Reading an Acidic Helical Surface: A Minibinder Against a Stress-Response A/B Barrel Protein

The surface to be covered belongs to a stress-response A/B barrel domain-containing protein from Tremellales. It is mostly helical, with one loop at its edge, and it mixes many acidic side chains with a few aromatic and small ones. The binder is a 71-residue helical minibinder. Everything said here about structure or binding is a model's computed prediction; no assay has measured any of it.

Target sequence: MTIYHVVSFSTADATSLAEITKGLRALKTTCVKPDGKPYIKSLHGGSQTSKEGRDHGMQVAFILEFENDEDLQYYLFTDEVHDQFKTKAGKEYQATGVVVLDFEDGVYPS
Starting binder sequence: QDEYERFFDFVQRERYEELGKKSAQFAQMFALAERYRNNPRFYRLLAESFYNIFKRKYPEDFARVFKEFQQ

Co-folded model of the target and the binder:
Amino acid sequence: MTIYHVVSFSTADATSLAEITKGLRALKTTCVKPDGKPYIKSLHGGSQTSKEGRDHGMQVAFILEFENDEDLQYYLFTDEVHDQFKTKAGKEYQATGVVVLDFEDGVYPS
Amino acid sequence: QDEYERFFDFVQRERYEELGKKSAQFAQMFALAERYRNNPRFYRLLAESFYNIFKRKYPEDFARVFKEFQQ
């Protein structure tokens, strides 16, 4: 069942924003299982451009697609490349806000 | 059963509370081990990743605990 991982960032300055963006975009190809195979099915993202006043200061957003929950859990807690990116994002790139949403396609609140 | 899985089993049995308190990531990995206990392929990946992450992030603790596992 397709799983989507939505993440957005705010940062202290434009340099930090560019570095977080570059680092996250690279994960599509650098996040691999121990056998060397990539497992993120798709990665899309872009600068926040909504004018409705509901962005909450977020500056860039990404949508990652995983084939199943196992791959999402591997990404979140097990993938060492992703883990190193998270450490960099917090310490070196001065992320000031992060919003993360995970959902299974087609599954809504009852 | 390979050495990654045997070490991961040892850690969960003997160092569960210590390592779970040290790292929220390890606490989550232990929860995943229970959740996916009937999925041998995922369990093997989890065990190998735990080994590598533990060794990288906490090298002194890893050396101590791995030596205990070998005894």
């Amino acid at each position: 069942m397709t799983i989507y991982h939505v993440v957005s960032f705010s940062t202290a300055d434009a340099t930090s924003l560019a570095e977080i963006t570059k680092g996250l975009r690279a994960l599509k190809t650098t996040c691999v299982k121990p056998d060397g195979k990539p497992y993120i099915k798709s990665l899309h993202g872009g600068s926040q451009t909504s004018k409705e006043g509901r962005d909450h200061g977020m500056q860039v957003a990404f949508i990652l697609e995983f084939e199943n929950d196992e791959d999402l859990q591997y990404y979140l807690f097990t993938d060492e490349v992703h883990d190193q990116f998270k450490t960099k994002a917090g310490k070196e790139y001065q992320a000031t806000g992060v919003v993360v949403l995970d959902f299974e396609d087609g599954v809504y609140p009852s | 059963q390979d050495e990654y899985e045997r070490f991961f089993d040892f850690v969960q049995r003997e160092r569960y509370e210590e390592l779970g308190k040290k790292s929220a990531q390890f606490a989550q990995m232990f929860a995943l081990a229970e959740r996916y206990r009937n999925n041998p392929r995922f369990y093997r990946l989890l065990a190998e990743s735990f080994y590598n992450i533990f060794k990288r992030k906490y090298p002194e603790d890893f050396a101590r605990v791995f030596k205990e596992f070998q005894q």

On the target, the helical part of the site runs from Asp69 to Gln84 and includes Glu70, Gln73, Tyr74, Leu76, Phe77, Thr78, Glu80 and Asp83. The loop part is Lys33, Pro34 and Asp35. The model finds no dependable placement for the starting binder, so its contacts are unknown. It serves as the first running best, and each trial below is compared with the running best of its moment.

1. What happens when two polar residues of the starting binder become methionine, through the mutations Q28M in helix 2 and S49M in helix 3? With no trusted placement, neither old residue has a known partner on the target. The pair is computed to be unfavorable, and the starting binder remains the running best. The new methionines have no reliable placement either, so the contacts cannot explain the result.

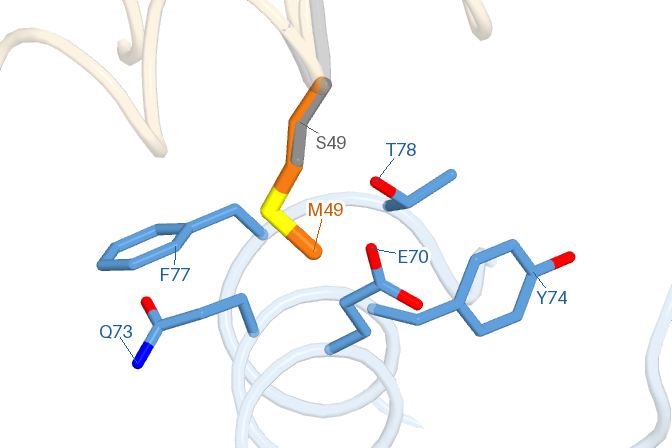
Close-up of S49M, with the old binder laid onto the new pose: the old side chain is gray, the new one orange, and the target's Glu70, Gln73, Tyr74, Phe77 and Thr78 are blue. Only one of the repeated predictions is pictured each time, with dashes for its possible hydrogen bonds; some don't hold up in repeat predictions, and the text doesn't count them.

2. Suppose instead that Q25N shortens a side chain in helix 2, while S49G and N52K alter helix 3. Does the binder gain or lose? The old residues again have no known contacts. This trio is predicted to bind more tightly, and all three mutations are carried forward. A placement now emerges: the side chain of Asn25 hydrogen-bonds to the backbone of the target's Phe77 and rests against that residue, while Gly49 lightly touches Thr78 and Lys52 lightly touches Glu80. Lysine's positive charge plausibly suits acidic Glu80, but the three contributions cannot be separated.

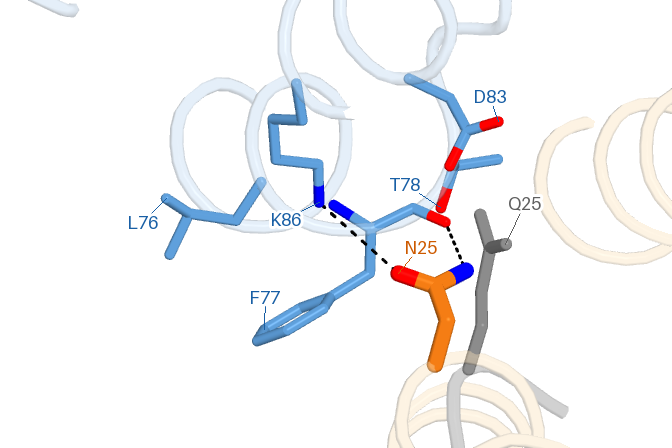
Close-up of Q25N with the target's Leu76, Phe77, Thr78, Asp83 and Lys86.

3. In helix 3, binder Leu46 grazes the target's Thr78, and Arg56 forms salt bridges with Glu80 and Asp83 while also lying against Glu80 and Gln84. How does the complex respond to L46R plus R56Y? It is predicted to bind much more weakly, so the running best stands. The model loses its placement altogether. Tyrosine has no positive charge to offer the two acids, which probably hurts, though L46R may share the blame.

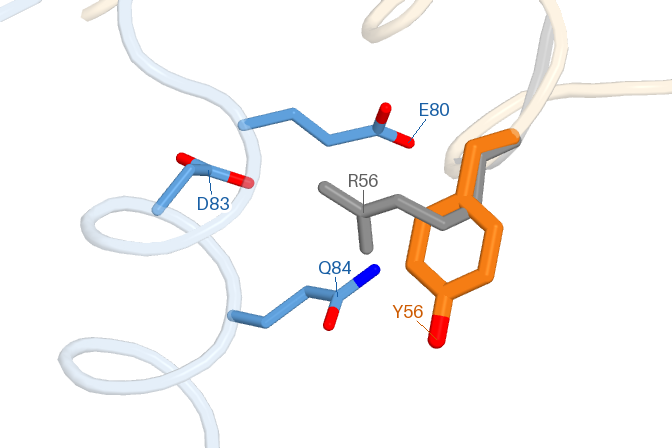
Close-up of R56Y, with the variant laid onto the earlier design's pose, and the target's Glu80, Asp83 and Gln84.

4. Now take helix 2, where binder Gln28 packs against the target's Phe77, and Tyr36 hydrogen-bonds to Asp69 and leans on Glu70. Can Q28N and Y36V stand in for them? The change is computed to be highly unfavorable and is dropped. No trusted placement remains. Valine is smaller than tyrosine and its side chain cannot hydrogen-bond, a likely part of the loss, but Q28N came along with it.

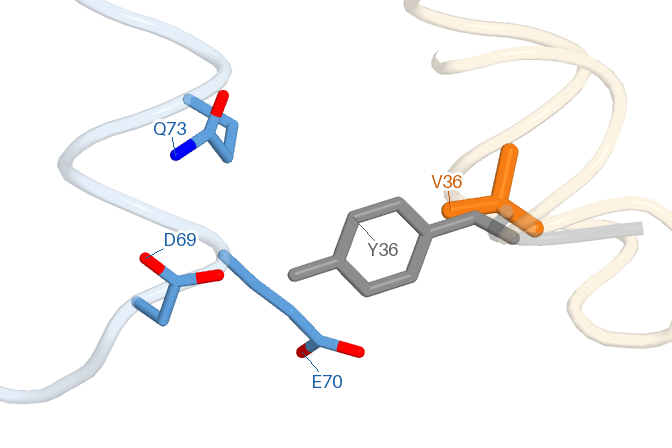
Close-up of Y36V with the target's Asp69, Glu70 and Gln73.

5. Binder Met29, in helix 2, packs on the target's Thr78, whereas Glu60, in helix 4, has no lasting contact. What do M29Q and E60A do together? They are computed to be favorable, and both join the running best. The side chain of Gln29 now hydrogen-bonds to the backbone of Phe77 and packs on that residue, while binder Leu46 settles against Thr78. Ala60 still touches nothing steadily. The polar side chain at 29 may be what helps, since it can hydrogen-bond where methionine's cannot, yet no trial tests it apart from E60A.

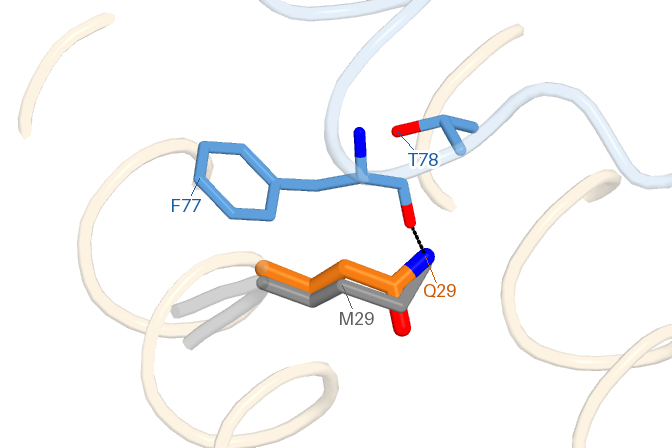
Close-up of M29Q with the target's Phe77 and Thr78.

6. Binder Arg35 holds a salt bridge with the target's Asp69. If R35L is the only mutation, is a greasy side chain of middling size an adequate substitute? Apparently not: the variant is predicted to bind much more weakly, and Arg35 stays. Leu35 finds no steady partner on the target. Because this mutation stands alone, the loss can be assigned to it, probably because leucine cannot pair with an acid.

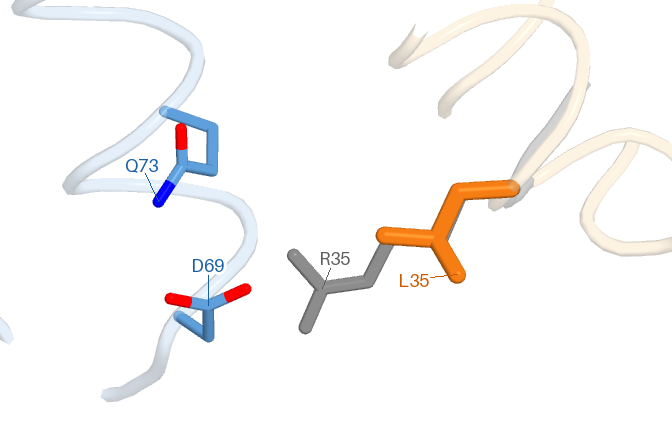
Close-up of R35L with the target's Asp69 and Gln73.

7. Three helix 3 positions change at once here: L45Y, K52L and R56E. Binder Leu45 packs on the target's Lys33, Pro34 and Tyr74; Lys52 brushes Glu80; Arg56 bridges Glu80 and Asp83 and packs on Glu80 and Gln84. Is the new set better? It is computed to be highly unfavorable, leaving the running best unchanged, and the predicted placement dissolves. Putting a negative charge at 56, facing two acids, is a likely source of repulsion, but the other two mutations cannot be cleared.

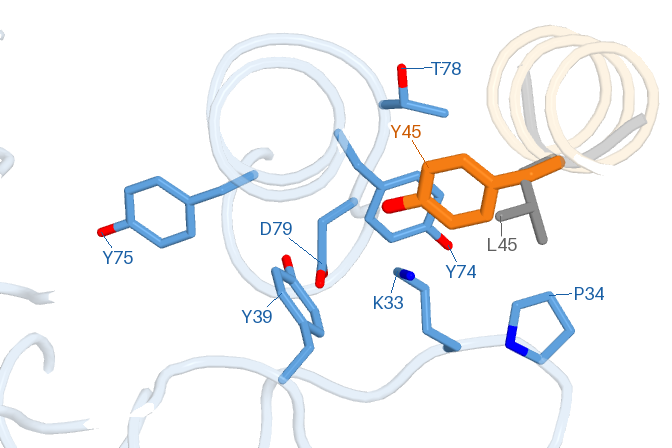
Close-up of L45Y, with the variant laid onto the earlier design's pose, and the target's Lys33, Pro34, Tyr39, Tyr74, Tyr75, Thr78 and Asp79.

8. What follows from Q28R, F42Y and E48R? Before the change, binder Gln28 packs on the target's Phe77, Phe42 on Glu70 and Tyr74, and Glu48 on Pro34. Much weaker binding is predicted, and none of the three is kept. With no reliable placement left, the contacts do not show which mutation matters most.

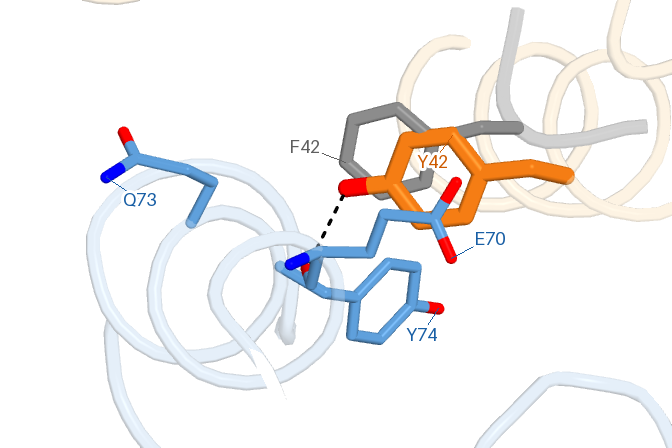
Close-up of F42Y with the target's Glu70, Gln73 and Tyr74.

9. Consider R35N with two swaps of one positive residue for another, K52R and K57R. Binder Arg35 bridges the target's Asp69, Lys52 touches Glu80 slightly, and Lys57 bridges Asp83. Does the trio hold its ground? It is predicted to bind more weakly, and the running best is retained. Arg52 and Arg57 keep the contacts of the lysines they replace, but Asn35 has no steady contact. The missing charge at 35 is the likeliest cause, in keeping with the loss seen for R35L alone.

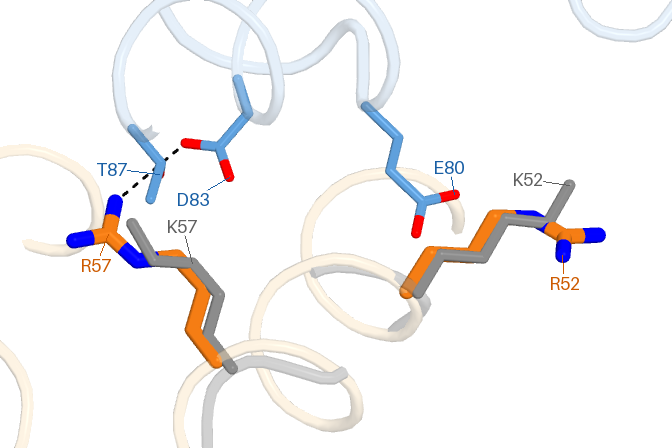
Close-up of K57R and K52R with the target's Glu80, Asp83 and Thr87.

10. Could a large aromatic side chain serve at binder position 25, where Asn25 hydrogen-bonds to the backbone of the target's Phe77 and packs on it? The trial joins N25W to E48V, which replaces a glutamate resting on Pro34. The pair is computed to be highly unfavorable and goes no further. The placement is lost. Tryptophan's bulk may not fit where asparagine did, although E48V is a second possible cause.

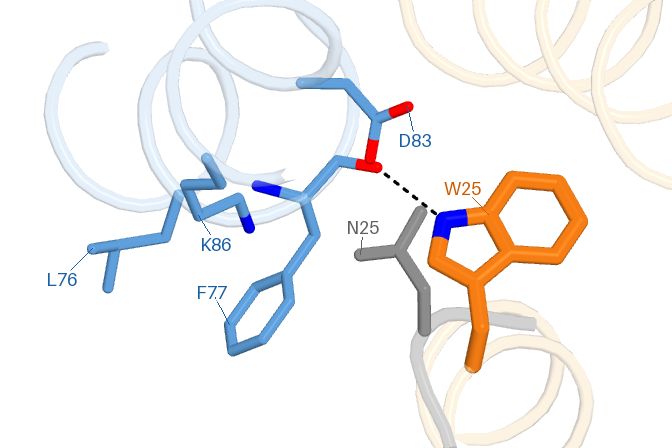
Close-up of N25W with the target's Leu76, Phe77, Asp83 and Lys86.

11. Next come N25I, R35H and L46N. The old binder residues hold Phe77 (Asn25, by hydrogen bond and packing), Asp69 (Arg35, by salt bridge) and Thr78 (Leu46, by packing). Will the replacements hold them too? They are predicted to bind much more weakly, and the running best does not move. No contact can be trusted in the new model. Isoleucine's side chain cannot hydrogen-bond as asparagine's does, one plausible reason among three entangled changes.

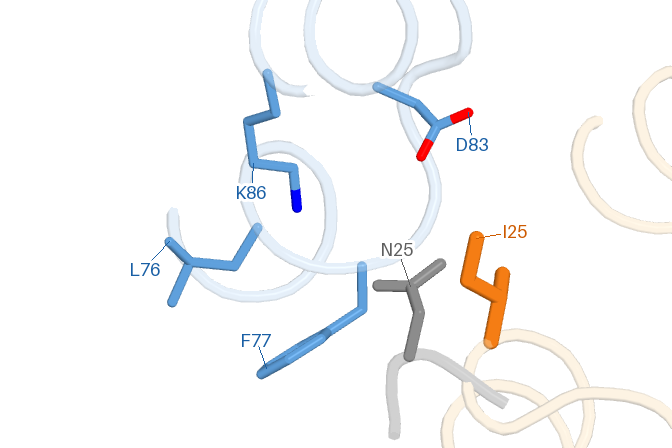
Close-up of N25I with the target's Leu76, Phe77, Asp83 and Lys86.

12. Binder Leu45 packs on the target's Lys33, Pro34 and Tyr74, and Ile53 packs on Thr78, Glu80 and Asp83. What if L45D brings in a charge and I53F an aromatic ring? The combination is computed to be favorable, and both mutations are carried forward. Asp45 forms a salt bridge with Lys33 and still packs on Pro34; Phe53 keeps Thr78 and Asp83. Gln29 now packs on Thr78, but Asn25, Gln29 and Leu32 all give up packing on Phe77. The opposite charges of Asp45 and Lys33 may outweigh that cost, though I53F shares any credit.

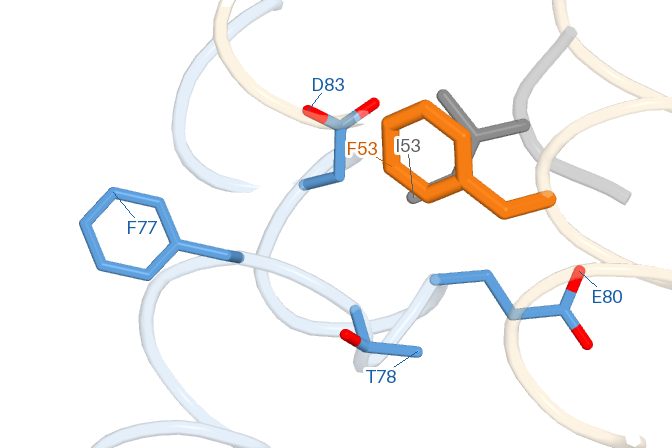
Close-up of I53F with the target's Phe77, Thr78, Glu80 and Asp83.

13. How sensitive is the binder to E14N, R35K and E48V? Glu14, in helix 1, has no steady contact, Arg35 bridges the target's Asp69, and Glu48 packs on Pro34. Here the prediction hardly moves: the variant is computed to be about as favorable as the running best, which stays in place. Lys35 preserves the salt bridge, Val48 still packs on Pro34, and Asn14 touches nothing steadily. A positive charge at 35 seems to matter more than which residue carries it.

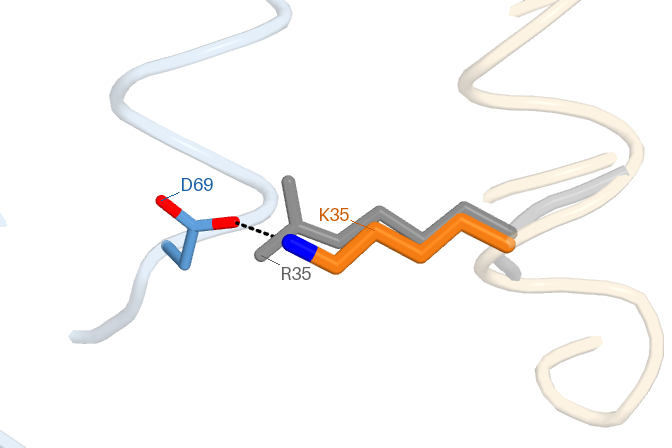
Close-up of R35K with the target's Asp69.

14. The side chain of binder Gln29 hydrogen-bonds to the backbone of the target's Phe77 and packs on Thr78. With Q29E alone, the size scarcely changes but a negative charge appears. Does that matter? Greatly, according to the model: much weaker binding is predicted, Gln29 is kept, and the placement disappears. The added charge, on a surface already rich in acids, is the probable reason.

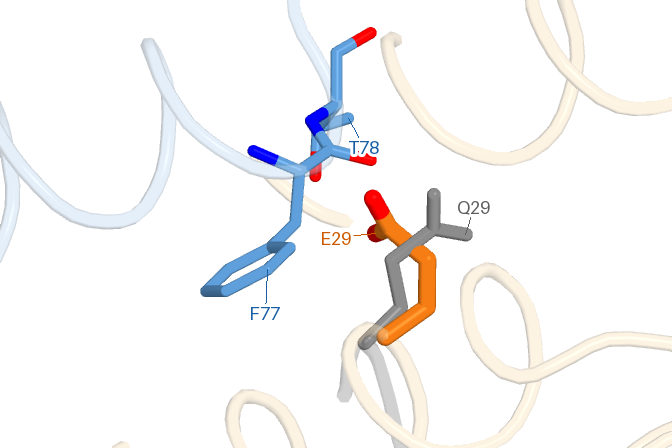
Close-up of Q29E, with the variant laid onto the earlier design's pose, and the target's Phe77 and Thr78.

15. At position 25, Asn25 still hydrogen-bonds through its side chain to the backbone of the target's Phe77. Can N25Y, made alone, do the same job with a larger polar residue? The mutation is computed to be highly unfavorable, and the running best keeps its asparagine. No dependable placement survives. Since tyrosine can also hydrogen-bond, its extra size is the likelier problem.

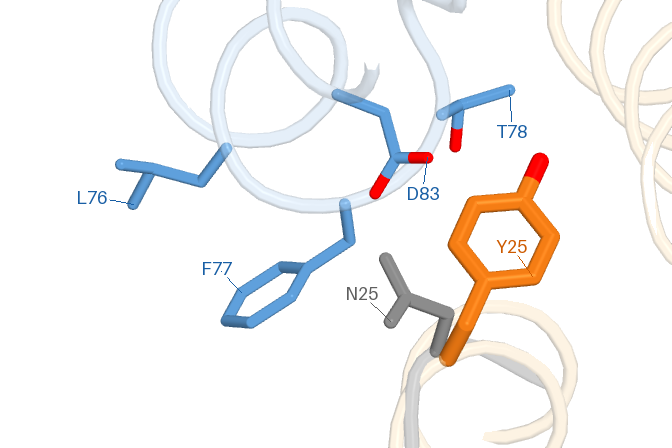
Close-up of N25Y, with the variant laid onto the earlier design's pose, and the target's Leu76, Phe77, Thr78 and Asp83.

16. Binder Leu32 packs on the target's Gln73, and Phe53 on Thr78 and Asp83. What is the effect of trimming both, with L32A and F53I? The pair is predicted to bind more weakly and is set aside. Ala32 barely reaches Gln73, and Ile53 keeps Thr78 but not Asp83. Tyr36 gains packing on Asp69, while Asn25 loses its hydrogen bond to Phe77 and Gln29 its packing on Thr78. Smaller side chains probably cover less of the surface, but the two effects are not separated.

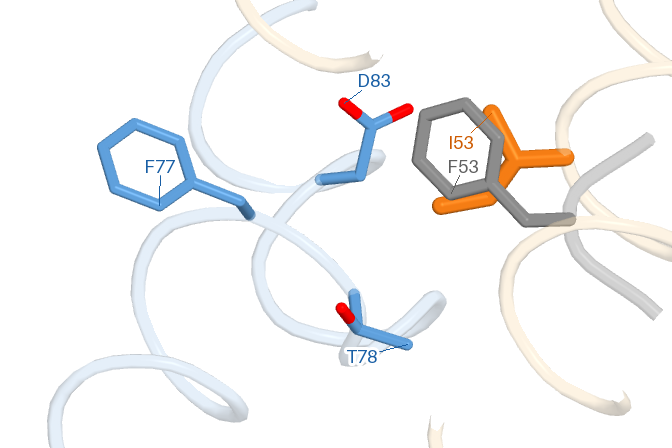
Close-up of F53I with the target's Phe77, Thr78 and Asp83.

17. The same position can be tested by itself: F53M replaces a rigid ring that packs on the target's Thr78 and Asp83 with a flexible chain. Which does the model prefer? Methionine is computed to be favorable and becomes part of the running best. Met53 keeps both packing contacts, and its backbone adds a hydrogen bond to Glu80. Asn25 exchanges its hydrogen bond to the Phe77 backbone for one to Asp83 and packs on Phe77, and Tyr36 now packs on Asp69. Methionine's flexibility may let the helix settle closer.

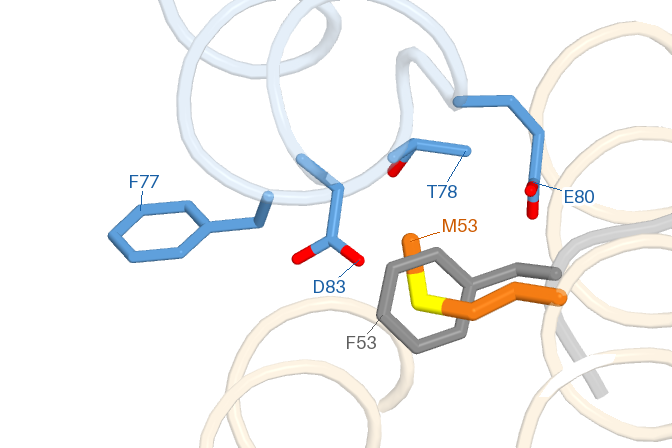
Close-up of F53M with the target's Phe77, Thr78, Glu80 and Asp83.

18. Finally, what do R35N and F42L do to a binder whose Arg35 bridges the target's Asp69 and whose Phe42 packs on Glu70? They are predicted to bind much more weakly, so neither is adopted, and the placement is lost. Asparagine again lacks the charge to pair with Asp69, a likely contributor; how much the loss of the aromatic ring at 42 adds is unknown.

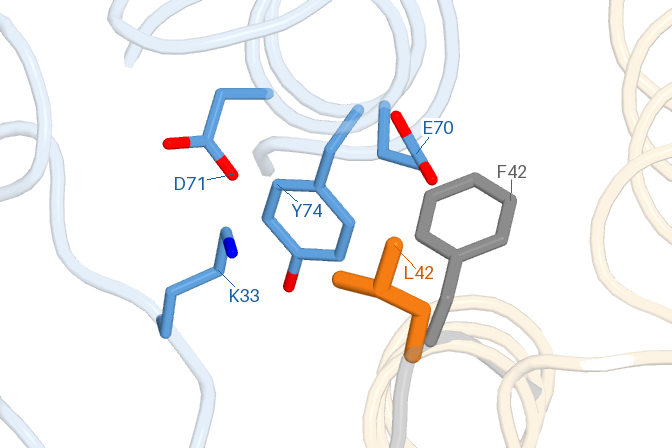
Close-up of F42L, with the variant laid onto the earlier design's pose, and the target's Lys33, Glu70, Asp71 and Tyr74.

The overall best is therefore the design that gained F53M in trial 17. It is predicted to bind far more tightly than the starting binder, and the model now places it with confidence.

Final binder sequence: QDEYERFFDFVQRERYEELGKKSANFAQQFALAERYRNNPRFYRDLAEGFYKMFKRKYPADFARVFKEFQQ

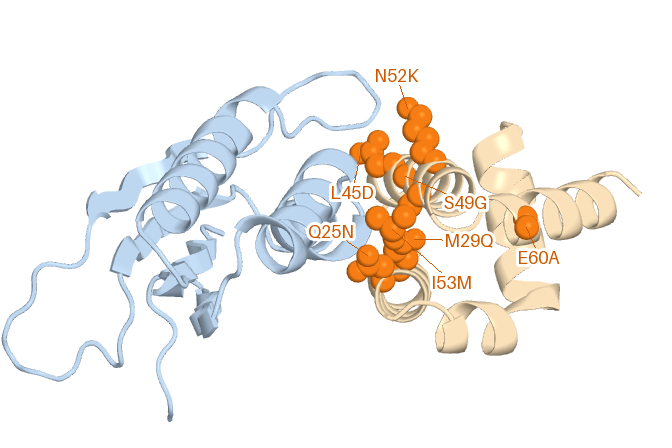
The whole final complex, with the target pale blue, the binder pale orange, and the side chains that differ from the start shown as orange spheres.

What does this target want from a binder? Above all, the predictions favor positive charge opposite its acids. Binder position 35 needs arginine or lysine for Asp69; leucine alone is costly there. Arg56 bridges Glu80 and Asp83, and Lys57 bridges Asp83. Both replacements tried at 56 removed the positive charge and did badly, though always in company. Lysine or arginine makes the same contacts at 52 and 57. Arg41, never varied, bridges Asp35. Near Lys33 the preference reverses, and Asp45 supplies the negative charge.

Around Phe77, the predictions favor modest, uncharged polar side chains: asparagine at 25 and glutamine at 29. Tyrosine at 25 and glutamate at 29 are each strongly unfavorable on their own. Gln28 also packs on Phe77, but its replacements were only tried alongside other mutations.

Packing completes the interface. Met53 is the best of the three residues tried at its position, covering Thr78 and Asp83. Leu46 on Thr78, Leu32 on Gln73, Phe42 on Glu70, and Tyr36 on Asp69 and Glu70 all appear useful, though none was tested alone. Position 48, against Pro34, seems tolerant, since valine there came with no clear change in trial 13. The things to avoid are bulk at 25, negative charge at 29 or facing Glu80 and Asp83, and the loss of positive charge at 35.